Researcher: The target is protein-L-isoaspartate O-methyltransferase, with this sequence: MDRITATKTARLANECHQKFSLSDEVKQAIANTNREKFVPTGFKHNAYKLDALPMGSAQWISSPLTVAKMTQYLEPKGADRVLEVGCGSGYQAAVLSHLFRGVFTIERIESLMIEAKTRFRDLKINNIHTRTDDGQNGWIQYAPYDRILFSASTKKVPQKLFDQLSDGGILVAPIEIGSKQVITSFKKRGSSIEVTELEACDFVPVLDGVQK

The starting minibinder is: EEPFKRRKFIVDLSDDDGGDDEDVEDELERLRRYASDGDDGEPERLMAIARALNLTPAQKKRFYRDWLRENQ

The predicted pose of the binder on its target:
Amino acid sequence: MDRITATKTARLANECHQKFSLSDEVKQAIANTNREKFVPTGFKHNAYKLDALPMGSAQWISSPLTVAKMTQYLEPKGADRVLEVGCGSGYQAAVLSHLFRGVFTIERIESLMIEAKTRFRDLKINNIHTRTDDGQNGWIQYAPYDRILFSASTKKVPQKLFDQLSDGGILVAPIEIGSKQVITSFKKRGSSIEVTELEACDFVPVLDGVQK
Amino acid sequence: EEPFKRRKFIVDLSDDDGGDDEDVEDELERLRRYASDGDDGEPERLMAIARALNLTPAQKKRFYRDWLRENQ
Repeated sequence: MDRITATKTARLANECHQKFSLSDEVKQAIANTNREKFVPTGFKHNAYKLDALPMGSAQWISSPLTVAKMTQYLEPKGADRVLEVGCGSGYQAAVLSHLFRGVFTIERIESLMIEAKTRFRDLKINNIHTRTDDGQNGWIQYAPYDRILFSASTKKVPQKLFDQLSDGGILVAPIEIGSKQVITSFKKRGSSIEVTELEACDFVPVLDGVQK
Repeated sequence: EEPFKRRKFIVDLSDDDGGDDEDVEDELERLRRYASDGDDGEPERLMAIARALNLTPAQKKRFYRDWLRENQ
């Protein structure tokens, strides 16, 4: 990453930190990720604003602050594998790639998955594994996962995903409560789940199936 | 006032009796009575958590009952 871009990403990380206190490792992950590469050409000048941006297929790229918060809520220290449901642009996965030994990201919209794969290859990110599928089934081949992240809102977390979560693992998802959404943490502890409601949010919904 | 309060719940996933929908509704009614005296929206939040976790009737009954005991 060139020096000009590195200055922009460092500034972005500091701005996120000022709005929401970040651990050093999460702050550094934001600073090491070239967000411009995940933003459509018409929005490159807005890449470092703390805004969500539109993208193809009626989807959105989460604001950098939202990505930083979701990353921090996962408590990445000490964890090896993370599963992401809803790859989108790939920006969230790219941030996670600095913090986990392996990132496993699933996108139901095939054209978006192809575009994200190209970005990961061009950036030489070697620890992101991609799959076009309905992310609600998880990815059993590489289970269990120490962390699971929903980058889209849901009413239910499919039992298959809790089954693929390690004991002591953390799942973070925007949960629909009536007409509102709340980012919620689910920590697996033996025969119990520790549930923490974290903050209000507004994500695109998880949808069934695959869109080719 | 905030749109919601940050809350933590410990949800026991074991099944220890054969609760059914009627038993769950009894506990929900007790929750609603508590909410009318205190925190608005608690039954809706607890129901959303139960749905998100795919709780069985027995697990729901325990979840609601345990919450009420800890918060009465």

Modeller: All the structures and binding effects here are predicted by computation, not measured in a laboratory.

Researcher: What does proline in place of the binder's Phe4 do?

Modeller: Predicted binding stays about the same. From its loop, Phe4 lies against the target's Val182, Glu197, Leu198 and Glu199. Proline makes no lasting contact, and binder Arg6 loses its hydrogen bond to target Tyr73, so these interactions seem dispensable. The starting design remains the incumbent.

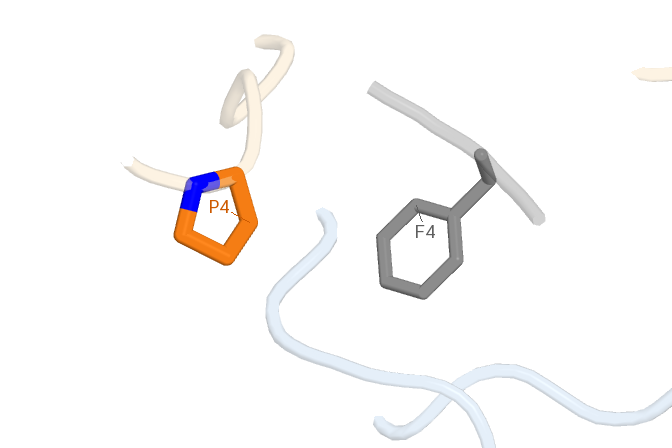
Proline (orange) in place of binder Phe4 (gray), with the old binder overlaid on the new pose; target residues, blue in close-ups, are too distant to appear. In every panel, a dashed line is a polar contact in that particular model; the text goes by what most predictions agree on, which may be fewer bonds.

Researcher: And tyrosine in place of the binder's Phe9?

Modeller: This candidate is predicted to bind more tightly and becomes the incumbent. Both residues sit in the binder's strand, form a backbone hydrogen bond with target Val195, and rest against Val195 and Glu197. The added hydroxyl may suit the polar surroundings of that glutamate, but the unchanged contacts don't explain the gain.

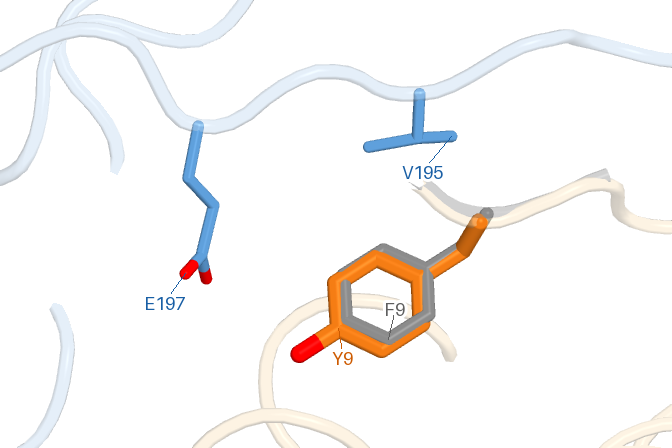
Tyrosine in place of binder Phe9, with target Val195 and Glu197.

Researcher: With Tyr9 carried forward, how does valine in place of the binder's Leu13 fare?

Modeller: Expected affinity is little changed, so leucine stays. Valine preserves this loop's backbone hydrogen bond with target Ser191 and its contact with Ile193, and also leans on Ser191. A shorter hydrophobic side chain appears sufficient.

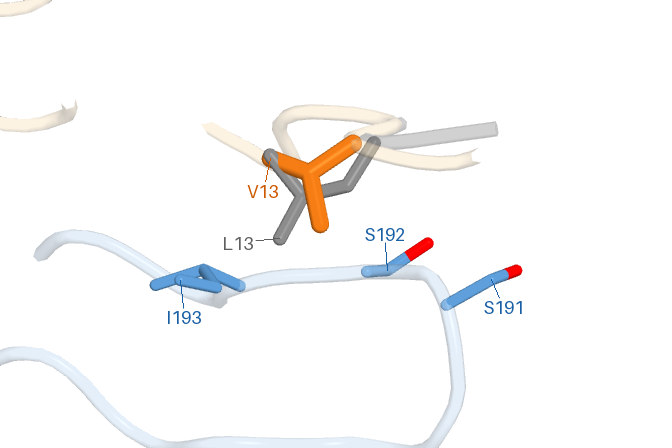
Valine in place of binder Leu13, with target Ser191, Ser192 and Ile193.

Researcher: What about glycine in place of the binder's Glu22?

Modeller: It is predicted neither to stabilize nor to destabilize the complex, and the incumbent stands. The position is in the first helix, where neither residue steadily touches the target. Glycine often weakens helices, but no cost shows here.

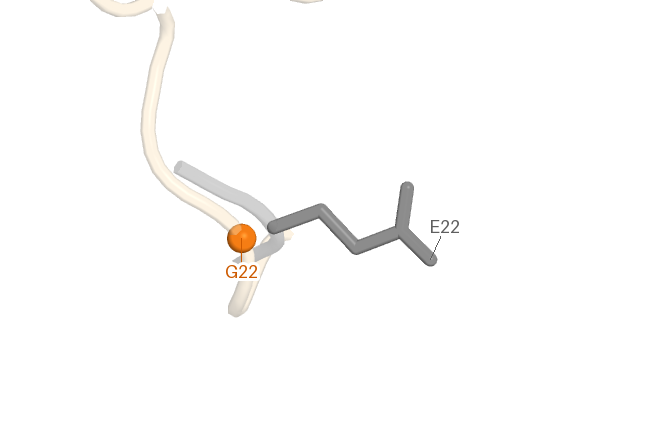
Glycine in place of binder Glu22, with no target residue near enough to draw.

Researcher: What happens with glutamine in place of the binder's Arg51?

Modeller: The candidate is predicted to bind about as tightly, and isn't adopted. From the second helix, arginine lies along target Lys155 and hydrogen-bonds to the backbones of Lys155 and Glu176. Glutamine only grazes the target's Lys155 and Lys156, which suggests those bonds add little, perhaps because water competes for them.

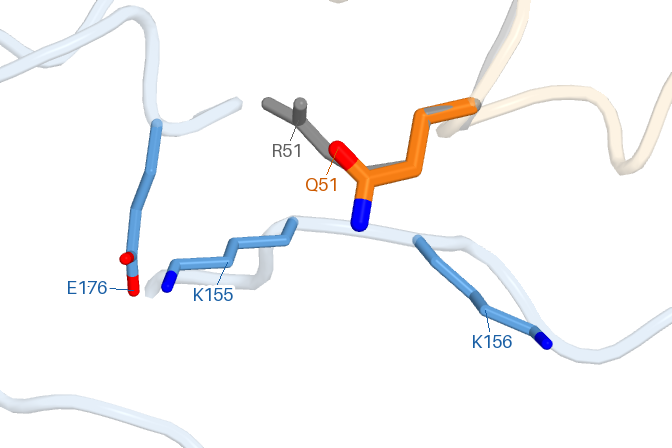
Glutamine in place of binder Arg51, with target Lys155, Lys156 and Glu176.

Researcher: And isoleucine in place of the binder's Val11?

Modeller: The modelled complex is about equally stable, so valine remains. Either residue pairs the strand with target Ile193 through a backbone hydrogen bond, which needs no particular side chain. Neighboring binder Ile10 loses contact with target Glu194, with no evident penalty.

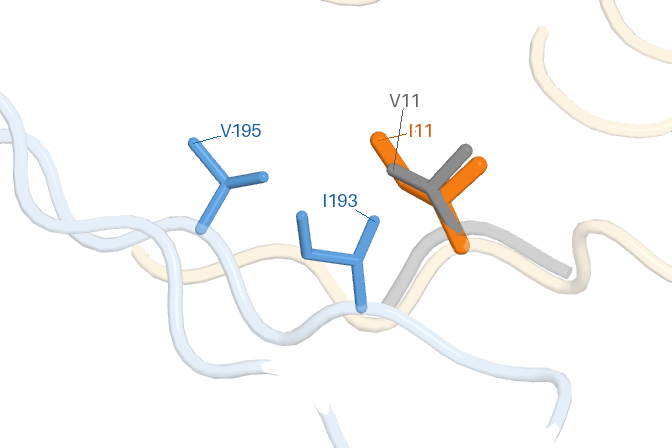
Isoleucine in place of binder Val11, with target Ile193 and Val195.

Researcher: How about threonine in place of the binder's Ser14?

Modeller: Computed binding holds level, and serine stays. Both small hydroxyl-bearing residues merely brush target Ser191 from a loop, so the extra methyl group probably has little to engage.

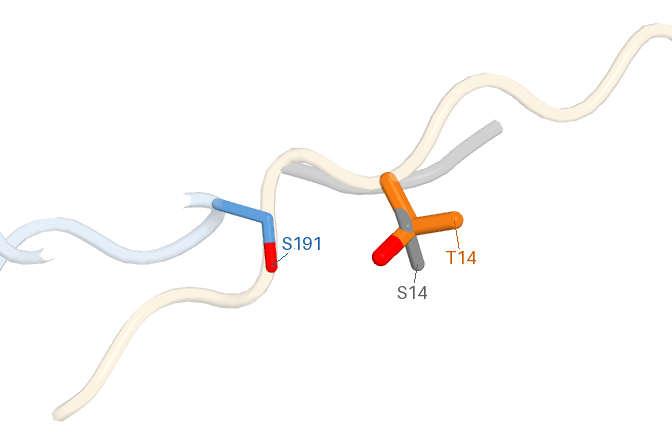
Threonine in place of binder Ser14, with target Ser191.

Researcher: What comes of isoleucine in place of the binder's Leu53?

Modeller: No real change in affinity is predicted, and the incumbent keeps leucine. In the second helix, both isomers nestle against the target's hydrophobic Phe162, Phe186 and Ile193, so the patch seems to accept different branching at the same size. Elsewhere, binder Leu13 gains contact with target Ser192, while binder Ile10 leaves target Glu194.

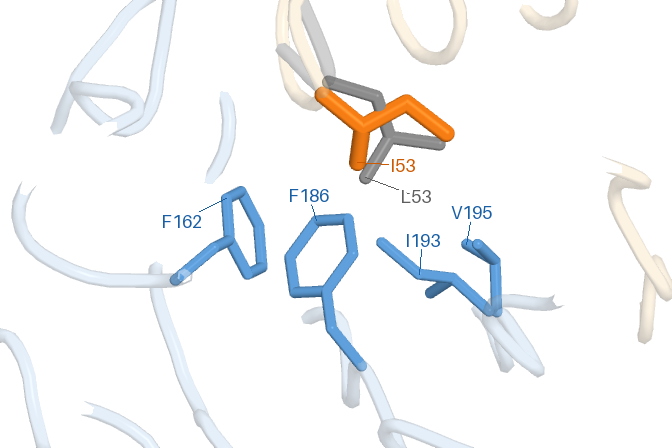
Isoleucine in place of binder Leu53, with target Phe162, Phe186, Ile193 and Val195.

Researcher: And threonine in place of the binder's Asn54?

Modeller: That substitution is predicted to destabilize the complex severely, and is dropped. Asparagine, in the loop after the second helix, hydrogen-bonds to the backbone of target Val157. With threonine, the binder can't be placed reliably on the target, so its contacts are unknown. The shorter, branched side chain might miss that bond or distort the loop.

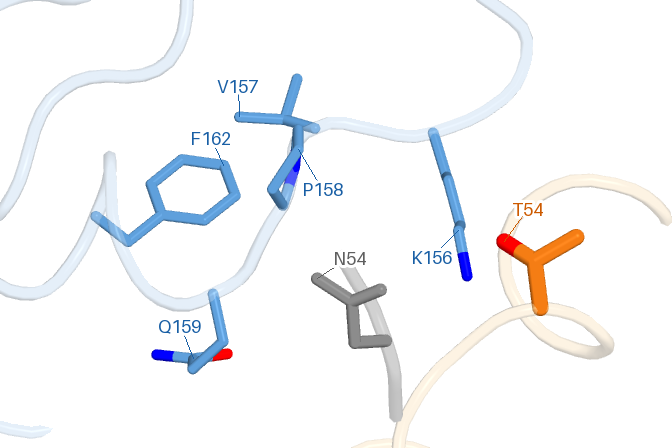
Threonine in place of binder Asn54, overlaid on the incumbent's pose, with target Lys156, Val157, Pro158, Gln159 and Phe162.

Researcher: What does isoleucine in place of the binder's Phe4 do?

Modeller: It leaves predicted binding much as it is, so phenylalanine stays. In the incumbent, Phe4 meets the target's Val182, Glu197, Leu198, Glu199 and Ala200, and isoleucine reaches all but Ala200. Together with the proline candidate, this suggests an aromatic ring is optional here.

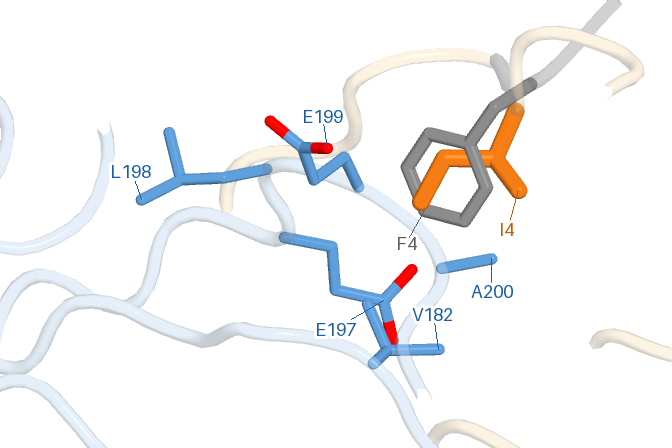
Isoleucine in place of binder Phe4, with target Val182 and Glu197 through Ala200.

Researcher: How does isoleucine in place of the binder's Leu31 fare?

Modeller: It is predicted to stabilize the complex, and joins Tyr9 in a new incumbent. Neither residue at this position in the first helix has a persistent contact with the target, so the interface offers no explanation. A change in the binder's own packing is one possibility.

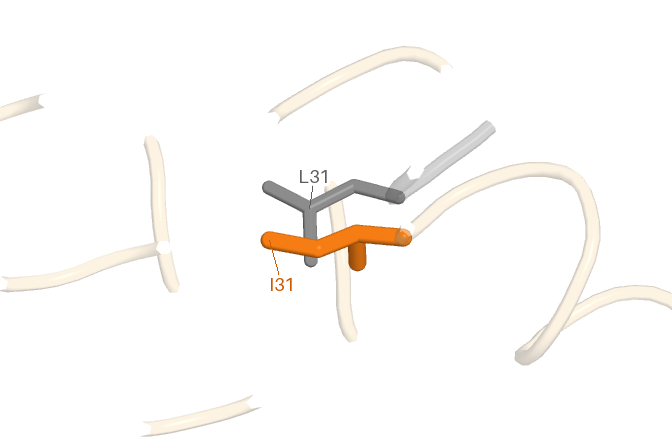
Isoleucine in place of binder Leu31, with no target residue close enough to show.

Researcher: On that incumbent, what about glutamine in place of the binder's Ala52?

Modeller: This candidate is predicted to bind more weakly, and alanine stays. In the second helix, alanine tucks against target Ile175 and Phe186 and makes a backbone hydrogen bond with Val157. Glutamine touches target Lys156 and Phe186 but loses Ile175 and that bond. Binder Asn54 gains a hydrogen bond to target Lys156, yet binder Glu44 and Ala48 leave target Ile177, and binder Tyr9 leaves target Glu197. A longer, polar side chain probably fits this hydrophobic spot poorly and shifts the helix.

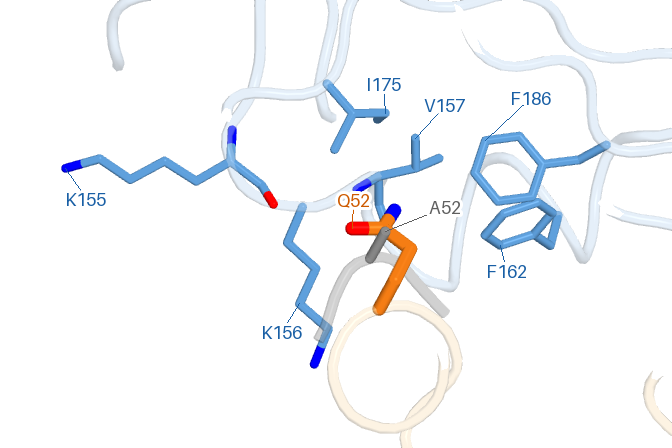
Glutamine in place of binder Ala52, with target Lys156, Val157, Ile175 and Phe186 among the residues drawn.

Researcher: What does valine in place of the binder's Leu13 do with Ile31 present?

Modeller: Modelled affinity again hardly moves, and leucine is retained. As before, valine keeps the backbone bond to target Ser191 and the contact with Ile193, while also resting against Ser191.

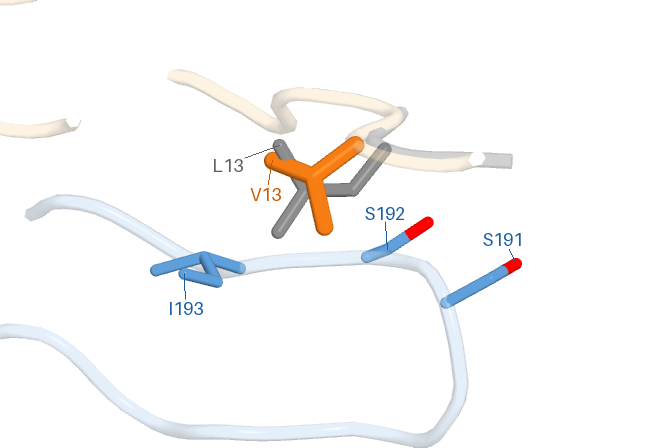
Valine in place of Leu13 in the Ile31 binder, with target Ser191, Ser192 and Ile193.

Researcher: And glycine in place of the binder's Ala52?

Modeller: The candidate is predicted to bind far more weakly, so the incumbent holds. The backbone bond with target Val157 survives, but contact with Ile175 and Phe186 disappears. Binder Arg51 also leaves target Lys155, while binder Glu44 gains a hydrogen bond to the backbone of target Gly178. Alanine's methyl likely fills a small hollow that glycine leaves empty and glutamine overfills, and glycine may loosen the helix too.

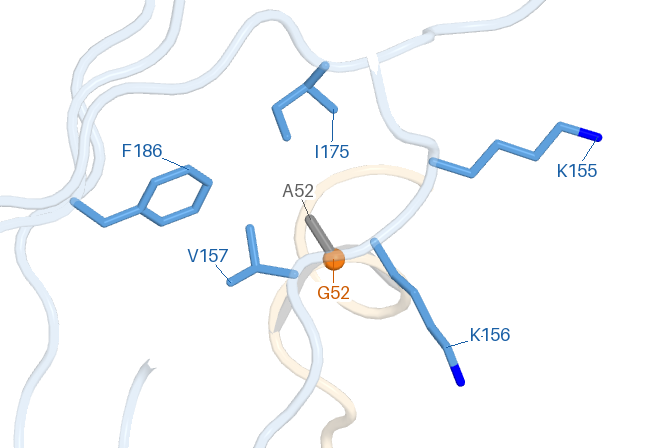
Glycine in place of binder Ala52, with target Lys155, Lys156, Val157, Ile175 and Phe186.

Researcher: How about threonine in place of the binder's Lys8?

Modeller: Predicted stability is essentially unchanged, and lysine stays. In the incumbent's strand, lysine lies against target Glu194 and forms a salt bridge with it. Threonine keeps the contact but trades the bridge for a hydrogen bond to target Thr196, while binder Arg45 gains contact with target Glu197. These changes may roughly cancel.

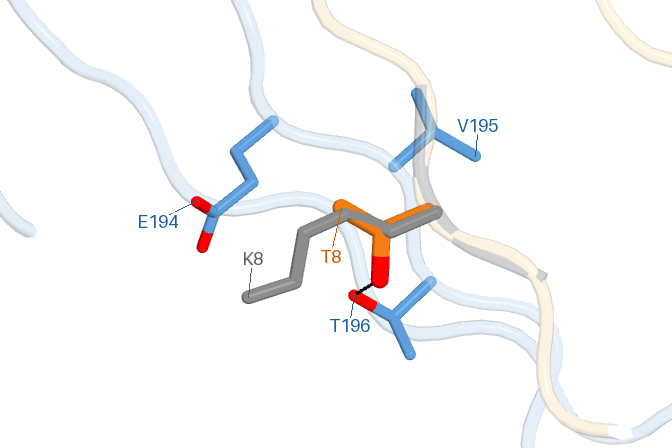
Threonine in place of binder Lys8, with target Glu194, Val195 and Thr196.

Researcher: What happens with phenylalanine in place of the binder's Ala48?

Modeller: The substitution is predicted to destabilize the complex and isn't kept. Alanine in the second helix sits against target Ile177, and phenylalanine reaches Gly178 as well. However, the binder's Phe4, Tyr9 and Ile10 lose contact with the target's Ala200, Glu197 and Glu194, respectively. The bulky ring may nudge the binder out of its close fit.

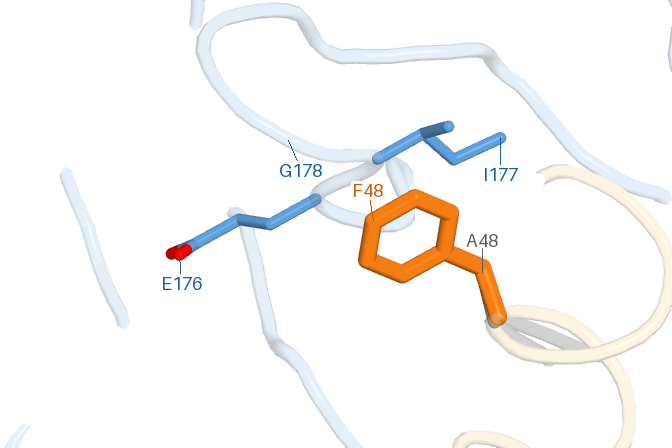
Phenylalanine in place of binder Ala48, with target Glu176, Ile177 and Gly178.

Researcher: And phenylalanine in place of the binder's Leu53?

Modeller: This one is predicted to bind much more weakly, so leucine remains. The ring keeps leucine's contacts with target Phe162, Phe186 and Ile193 and adds Val195. Meanwhile, the binder's Ile49, Arg51 and Ala52 lose the target's Val195, Lys155 and Phe186, respectively. Since isoleucine is tolerated, the likely trouble is size, with the ring crowding out its neighbors.

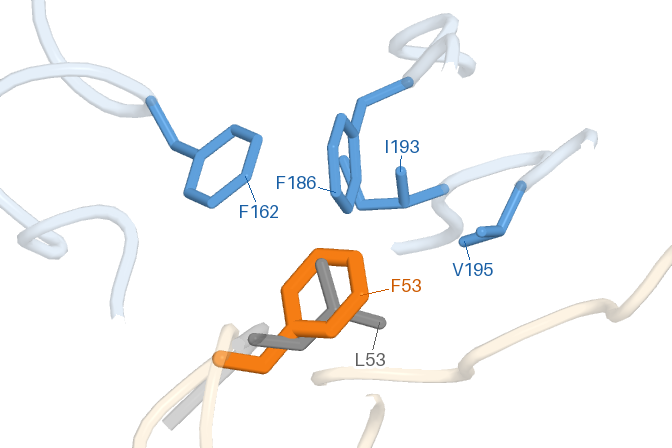
Phenylalanine in place of binder Leu53, with target Phe162, Phe186, Ile193 and Val195.

Researcher: Which design comes out best overall?

Modeller: The incumbent with tyrosine in place of Phe9 and isoleucine in place of Leu31. It is predicted to bind more tightly than the starting design, with a confidently modelled interface. Its sequence is: EEPFKRRKYIVDLSDDDGGDDEDVEDELERIRRYASDGDDGEPERLMAIARALNLTPAQKKRFYRDWLRENQ

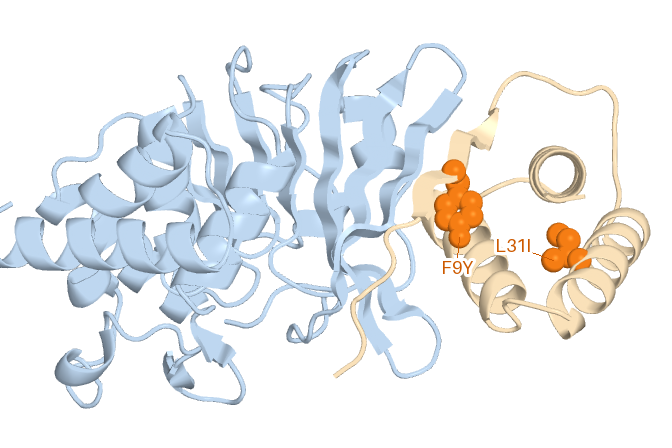
The final complex, with the target pale blue, the binder pale orange, and the binder's Tyr9 and Ile31 side chains as orange spheres.

Researcher: What does this target want from a binder, then?

Modeller: The predictions favor a strand and a helix working together. The backbones of the binder's Arg7, Tyr9, Val11 and Leu13 pair with the target's Glu197, Val195, Ile193 and Ser191, and tyrosine is preferred to phenylalanine at binder position 9.

The most sensitive positions tried lie in and just after the binder's second helix. There the predictions favor a small alanine at 48 against target Ile177, alanine at 52 against target Ile175 and Phe186, and leucine or isoleucine at 53 against target Phe162, Phe186 and Ile193. They also favor asparagine at binder position 54, bonded to the backbone of target Val157. Away from the interface, isoleucine is preferred at 31, for unclear reasons.

Binder positions 4, 8, 11, 13, 14, 22 and 51 tolerate the substitutions tried, without predicted gain. The choices to avoid are phenylalanine at 48, glutamine at 52 and, above all, glycine at 52, phenylalanine at 53 and threonine at 54. Along this helix, the predictions favor side chains sized to the available space.